# Designing a minibinder against nucleoid-associated protein E2P07_02545

Our target is the bacterial nucleoid-associated protein E2P07_02545.

Target sequence: MQTKNLQQLMKQAQKMQEKLESQMVDLRIEASSGGGMVQVSMDGKKELLSMVIDPESVDPDDLEMLQDLILAAVNEAGRKVDAALSDHLGGMTQGLLGH

Starting binder: MEEEIKQIALILMVILGKELLSEEEVEEIVEATPEEFPEALRILRRAVRRLRRRVRRARRRGERRRARRLRRRYRTADLKIRVVDILIRMM

In silico complex, binder last:
Amino acid sequence: MQTKNLQQLMKQAQKMQEKLESQMVDLRIEASSGGGMVQVSMDGKKELLSMVIDPESVDPDDLEMLQDLILAAVNEAGRKVDAALSDHLGGMTQGLLGH
Amino acid sequence: MEEEIKQIALILMVILGKELLSEEEVEEIVEATPEEFPEALRILRRAVRRLRRRVRRARRRGERRRARRLRRRYRTADLKIRVVDILIRMM
């Protein structure tokens, strides 16, 4: 295999990855659970940016329910981020393939 | 077209592997056939999980600067894994 062709492909792949990473950092995804009891926001690299919990909805004798709602909201935000990544990659690969 | 996607996926796996794996493991990935890409990705996922555990350990030890550096590495590596996974599924 010729090293020049491999180096060009590596540069292409790195450039694509850097552009995608930049786009994903700017992405803002929101999710909620428990009818809005827990609300979160997340960026495209899955960094949690904020979490809001309705204090009137918290049962101090059942923190397990709150923990489950937090997990549900965070996991839902993560699924939405994954969907957004798939959509961005679909667009980028179509451009590469000459559509 | 589909060949270009295979090459990009392989190159991204090699780049990530050079960051996280031994030279021997990277050489295995370099020579992977497309049918072996899911296995190569599994190896890389395992390495990324080890990096996540290092982040958790640094946090528990109160090593805030180190934990922050490791978390940035983990999140970038995890994004690369997700990109490769999507590319493999396009094949």
């Amino acid at each position: 295999m010729q090293t020049k062709n491999l180096q060009q492909l590596m540069k292409q792949a790195q450039k694509m990855q850097e552009k995608l990473e930049s786009q994903m950092v700017d992405l803002r995804i929101e999710a909620s659970s428990g009818g809005g009891m827990v609300q979160v926001s997340m960026d495209g690299k899955k960094e949690l940016l904020s979490m809001v919990i309705d204090p009137e909805s918290v049962d101090p004798d059942d923190l397990e329910m709150l923990q489950d709602l937090i997990l549900a909201a965070v996991n839902e935000a993560g699924r939405k981020v994954d969907a957004a990544l798939s959509d961005h990659l679909g667009g980028m690969t179509q451009g590469l393939l000459g559509h | 077209m589909e060949e270009e996607i295979k090459q990009i996926a392989l190159i991204l796996m090699v780049i990530l592997g050079k960051e996280l794996l031994s030279e021997e493991e990277v050489e295995e990935i370099v020579e992977a056939t497309p049918e072996e890409f899911p296995e190569a990705l599994r190896i890389l996922r395992r390495a990324v999980r080890r990096l996540r555990r290092r982040v958790r350990r640094a946090r528990r030890r109160g090593e805030r600067r180190r934990a922050r550096r490791l978390r940035r590495r983990y999140r970038t590596a995890d994004l690369k894994i997700r990109v490769v996974d999507i590319l493999i599924r396009m094949m």

All structures and binding effects here are computed, not measured.

## The two contact helices

We begin with Gln7Phe, on the binder's first helix, where glutamine rests against target Leu9. This variant is predicted to perform on par with the starting design, which remains the running best. Phenylalanine meets the same leucine, while binder Ile11 loses target Leu6, so the ring seems to add little.

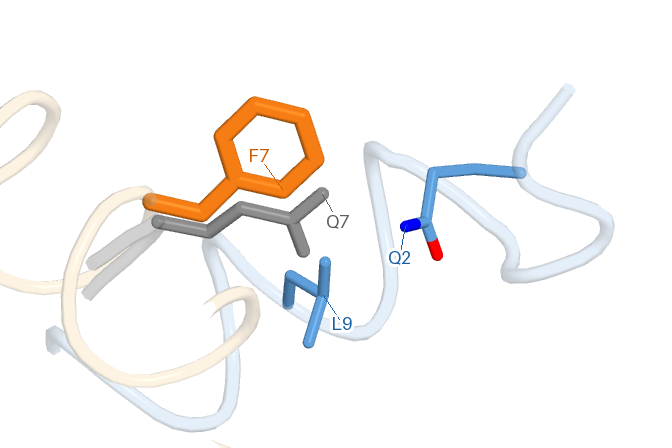
Gln7Phe, with the old side chain gray, the new one orange, and target Gln2 and Leu9 blue. These views use one predicted model apiece and draw its polar contacts as dashes; the text follows the consensus of the predictions, so the two can differ.

Next come Ile15Met, Arg75Asn and Arg82Tyr. Ile15 grazes target Met10 and Gln14; on the fourth helix, Arg75 and Arg82 form salt bridges with target Glu47 and Asp82, respectively. Predicted affinity is reduced. The complex cannot be modelled reliably, so lost charge pairing is only a possible explanation.

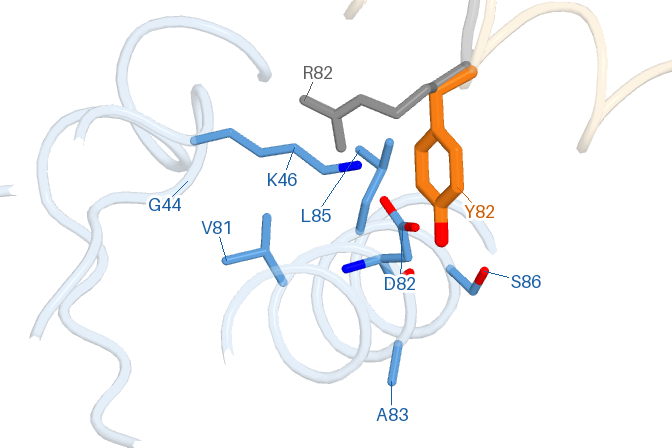
Arg82Tyr, overlaid on the earlier pose, near target Lys46, Asp82 and Leu85.

Now consider Leu79Phe, where leucine touches target Glu21, Lys45 and Leu85. Applied to the running best, it is predicted to favor binding, and we keep it. The ring retains those partners and adds target Leu20 and Met24, probably filling a hydrophobic pocket more completely.

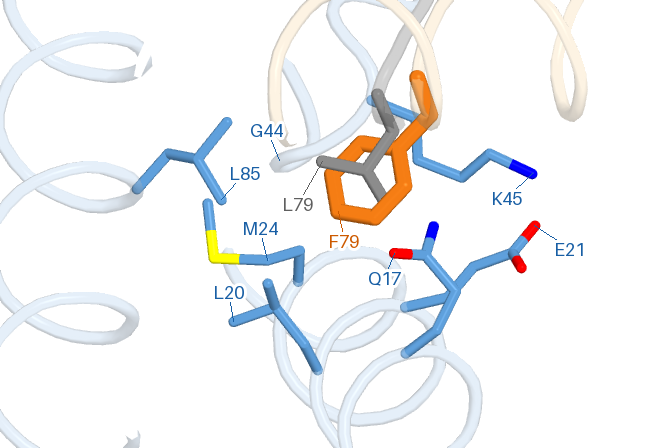
Leu79Phe among target Leu20, Glu21, Met24, Lys45 and Leu85.

Glu4Leu replaces a glutamate lying against target Leu97. The modelled binder is about level with the running best, so we leave the mutation behind. Leucine contacts target Leu9 instead, apparently an even trade.

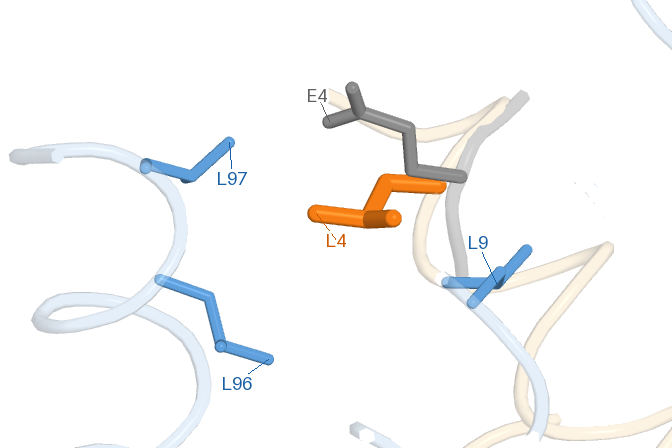
Glu4Leu beside target Leu9, Leu96 and Leu97.

## Around the target's charged loop

We turn to Phe79Gln, Arg82Lys and Met90Ser. Phe79 occupies its pocket, Arg82 hydrogen-bonds to the backbone of target Lys45, and Met90 touches target Leu89. Adding these mutations is expected to make binding far weaker. No dependable structure emerges, though making two hydrophobic contacts polar could plausibly contribute.

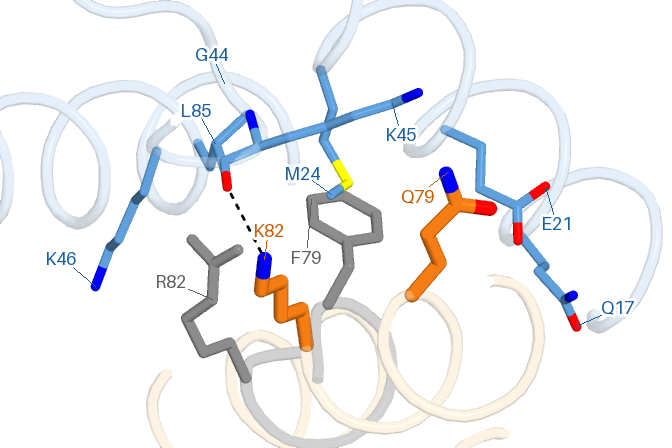
Phe79Gln and Arg82Lys near target Met24, Lys45, Lys46 and Leu85.

Take Ile11Trp, Arg75Gln and Arg82Gln. Ile11 sits against target Leu9 and Met10, Arg75 pairs with target Asp43 and Glu47, and Arg82 meets target Lys45 and Lys46. This binder is predicted to grip far worse. Its placement is uncertain; crowding by tryptophan and lost salt bridges are both candidate causes.

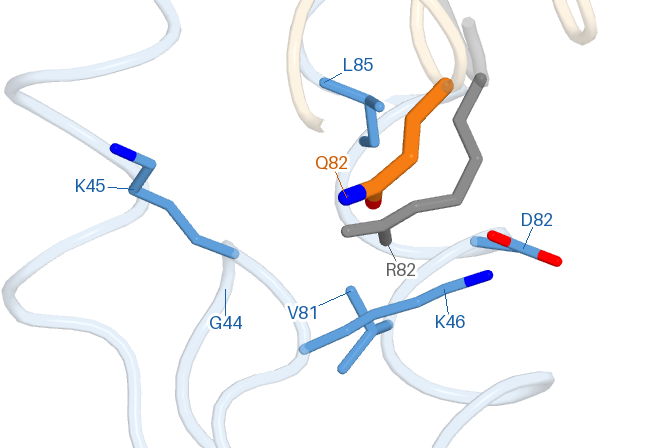
Arg82Gln beside target Lys45, Lys46 and Asp82.

## The binder's amino terminus and fourth helix

Here we combine Met1Asn, Glu4Leu and Ile15Met. Met1 and Glu4 touch target Leu97, and Ile15 touches target Gln14. The variant is predicted to perform better than the running best, and all three mutations carry forward. The partners stay the same, with Asn1 now only brushing its leucine, so the contacts don't explain the gain. Remember that Glu4Leu alone looked neutral.

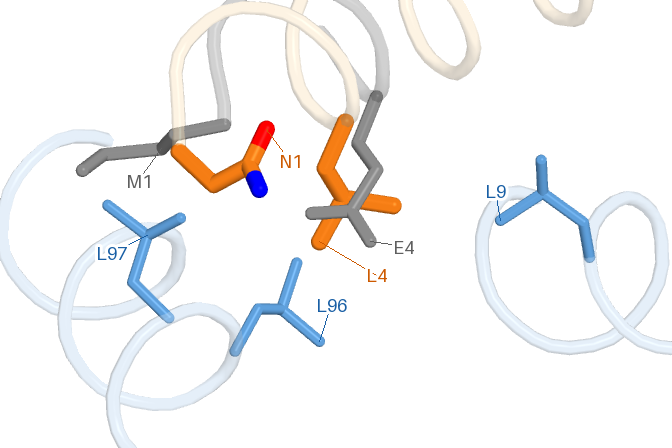
Glu4Leu and Met1Asn near target Leu9, Leu96 and Leu97.

Next are Phe79Trp in the pocket, Lys80Tyr against target Gln17, and Ile86Val against target Leu85, Ser86 and Leu89. Computed affinity is greatly reduced. All three positions keep their partners and Trp79 adds target Gln17, but binder Arg75 loses its bridge to target Asp43. The larger rings may disturb the fit, though these contacts hardly explain so large a drop.

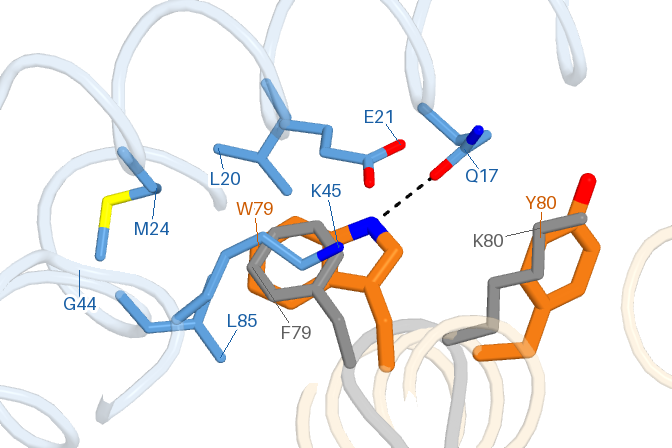
Phe79Trp and Lys80Tyr among target Gln17, Leu20, Glu21 and Met24.

Consider Gln7Ala, Thr76Glu and Arg82Asp. Gln7 touches target Leu9, Thr76 hydrogen-bonds to target Glu21, and Arg82 lies against the similarly charged target Lys46. Together, the mutations are predicted to disfavor binding. The new aspartate pairs with that lysine but approaches the target's own Asp82. Meanwhile, Glu76 has no stable partner and Ala7 scarcely reaches the target, so the costs may outweigh the new bridge.

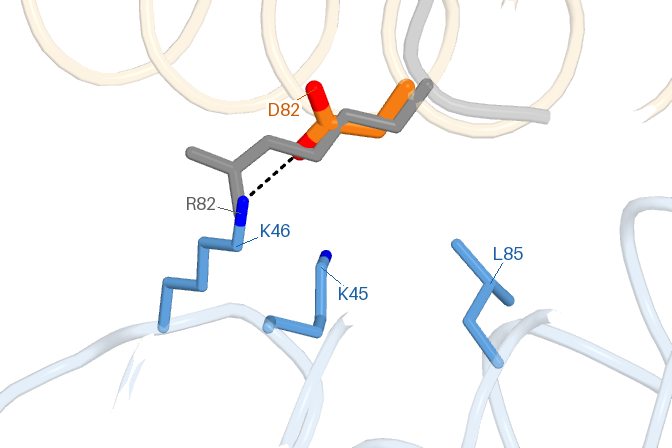
Arg82Asp beside target Lys45, Lys46 and Leu85.

## The target's helical face

Now we make Ile8Met, Ile86Trp and Leu87Tyr. Ile8 contacts target Leu9, Ile86 spans target Leu85, Ser86 and Leu89, and Leu87 shares that last leucine. The modelled binder is far tighter and becomes the running best.

Met8 now also reaches target Ala13, Met16 and Leu96. Trp86 hydrogen-bonds to target Ser86 and covers Leu89 and Gly90, while Tyr87 meets target Met16 and hydrogen-bonds to Thr93. Rings bearing polar groups probably suit this mix of greasy and hydroxyl side chains, though this variant cannot apportion the credit.

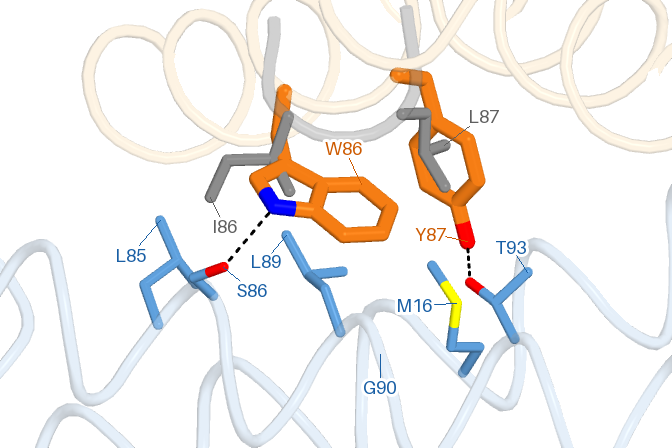
Ile86Trp and Leu87Tyr with target Met16, Ser86, Leu89, Gly90 and Thr93.

Lys80Trp replaces a lysine that now only skims target Gln17. Adding it is expected to make binding much weaker. We have no trustworthy structure to explain this; perhaps the ring lacks room, or the positive charge matters near target Glu21.

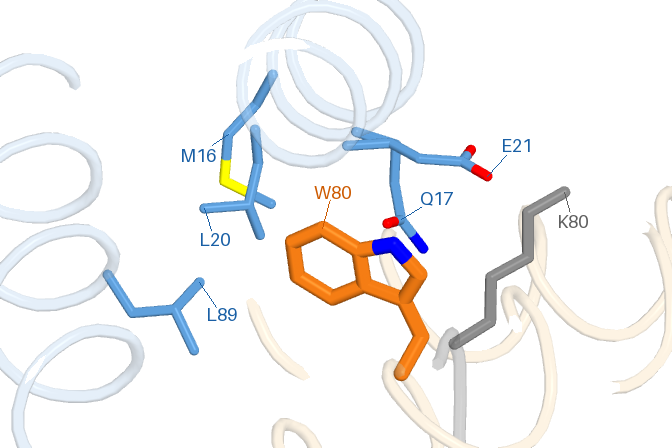
Lys80Trp, overlaid on the earlier pose, near target Gln17, Leu20 and Glu21.

We move to Leu4Val, Gln7Met and Tyr87Leu. Leu4 nestles among target Leu9, Leu96 and Leu97, Gln7 touches target Leu9, and Tyr87 engages target Met16 and Thr93. The predicted grip is far worse. Met7 keeps its partner, but Val4 retains only target Leu96, and Leu87 merely grazes target Thr93, without a hydrogen bond. Shorter side chains probably leave both patches underfilled.

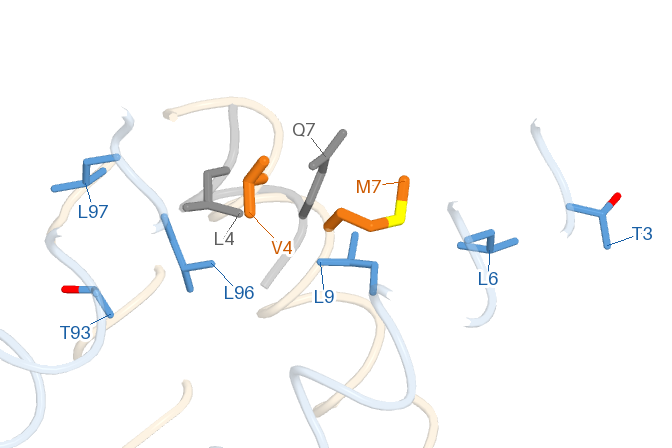
Leu4Val and Gln7Met near target Leu6, Leu9, Leu96 and Leu97.

Next come Leu4Tyr in that leucine cluster, Arg82Gln beside target Lys46, and Trp86Gly over target Ser86, Leu89 and Gly90. This variant is predicted to perform worse than the running best. Gln82 gains a hydrogen bond to the backbone of target Gly44, but Gly86 makes almost no contact. Tyr4 shifts to target Thr93 and Leu96, and binder Met8 loses most of its partners. Lost packing is a likely cause.

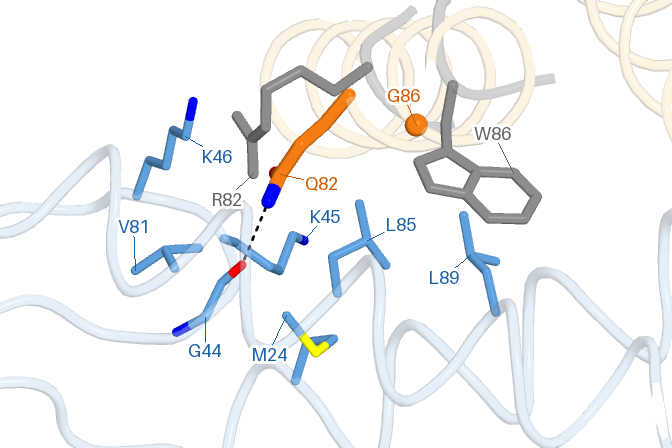
Arg82Gln and Trp86Gly near target Gly44, Lys46, Leu85 and Leu89.

Trp86Ile alone restores the original residue where tryptophan covers target Ser86, Leu89 and Gly90. Predicted affinity is reduced. Isoleucine touches target Leu85 and Leu89 but offers no hydrogen bond. This isolates a contribution from tryptophan, probably through that bond and a broad ring lying where glycine leaves room.

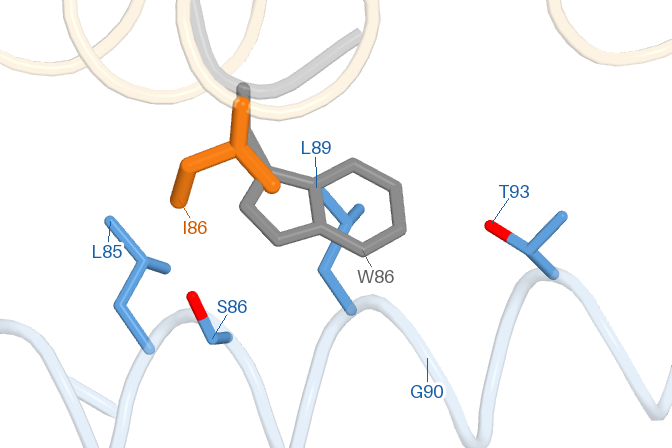
Trp86Ile beside target Leu85, Ser86, Leu89 and Gly90.

## The loop and its neighboring pocket

Now take Glu3Asp, Gln7Met and Arg75Glu. Glu3 has no lasting partner, Gln7 touches target Leu9, and Arg75 bridges target Asp43 and Glu47. Applied to the running best, these mutations are predicted to disfavor binding. Asp3 stays unengaged, Met7 makes only glancing contacts, and Glu75 faces target Glu47, suggesting that repulsion replaces attraction.

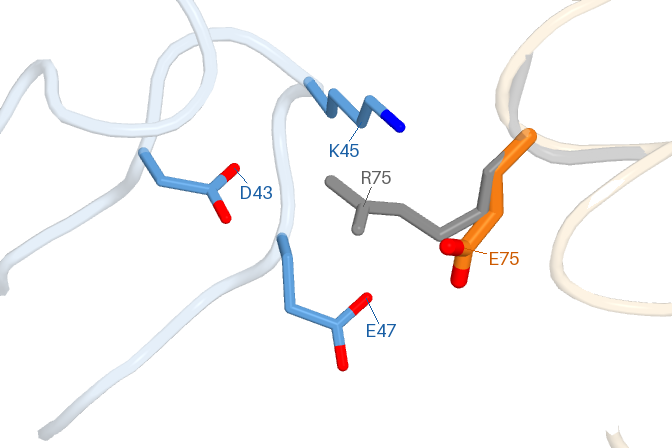
Arg75Glu with target Asp43, Lys45 and Glu47.

Consider Gln7Tyr, Met15Tyr and Phe79Pro. Gln7 meets target Leu9, Met15 meets target Gln14, and Phe79 fills its pocket. This binder is expected to grip far worse. Its position on the target is unresolved, but proline removes the aromatic ring and may also distort the helix.

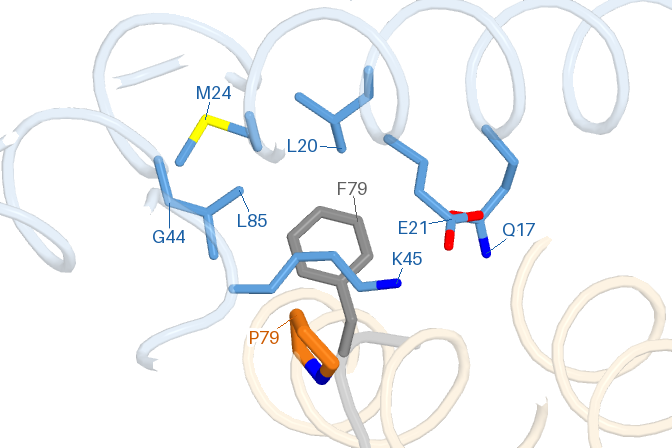
Phe79Pro, overlaid on the earlier pose, near target Leu20, Met24 and Leu85.

## The whole interface

Our overall best carries Met1Asn, Glu4Leu, Ile8Met, Ile15Met, Leu79Phe, Ile86Trp and Leu87Tyr, and is predicted to bind far better than the start.

Final binder: NEELIKQMALILMVMLGKELLSEEEVEEIVEATPEEFPEALRILRRAVRRLRRRVRRARRRGERRRARRLRRRYRTADFKIRVVDWYIRMM

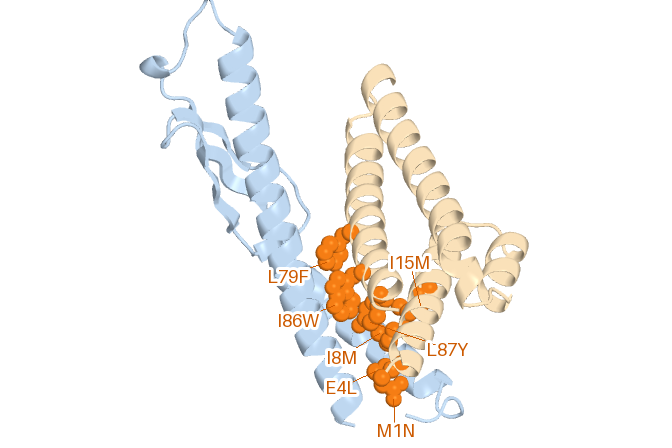
The final complex, with the target pale blue, the binder pale orange and mutated side chains as orange spheres.

So what does this target want? The predictions favor aromatic side chains on the binder's fourth helix: phenylalanine at 79 for the pocket, and hydrogen-bonding rings at 86 and 87. Single mutations support Phe79 and Trp86, while the case for Tyr87 rests on combinations. Along the first helix, the favored design sets Leu4, Met8 and Ile11 against the target's leucines and methionines. It also keeps Arg75 for the loop's acidic residues and Thr76 for hydrogen bonding.

The predictions argue against tryptophan at 80, however lightly the lysine there seems engaged. More tentatively, since these mutations came in groups, they discourage losing the positive charge at 75, shortening residues 4 or 87, and putting glutamine, proline or tryptophan at 79.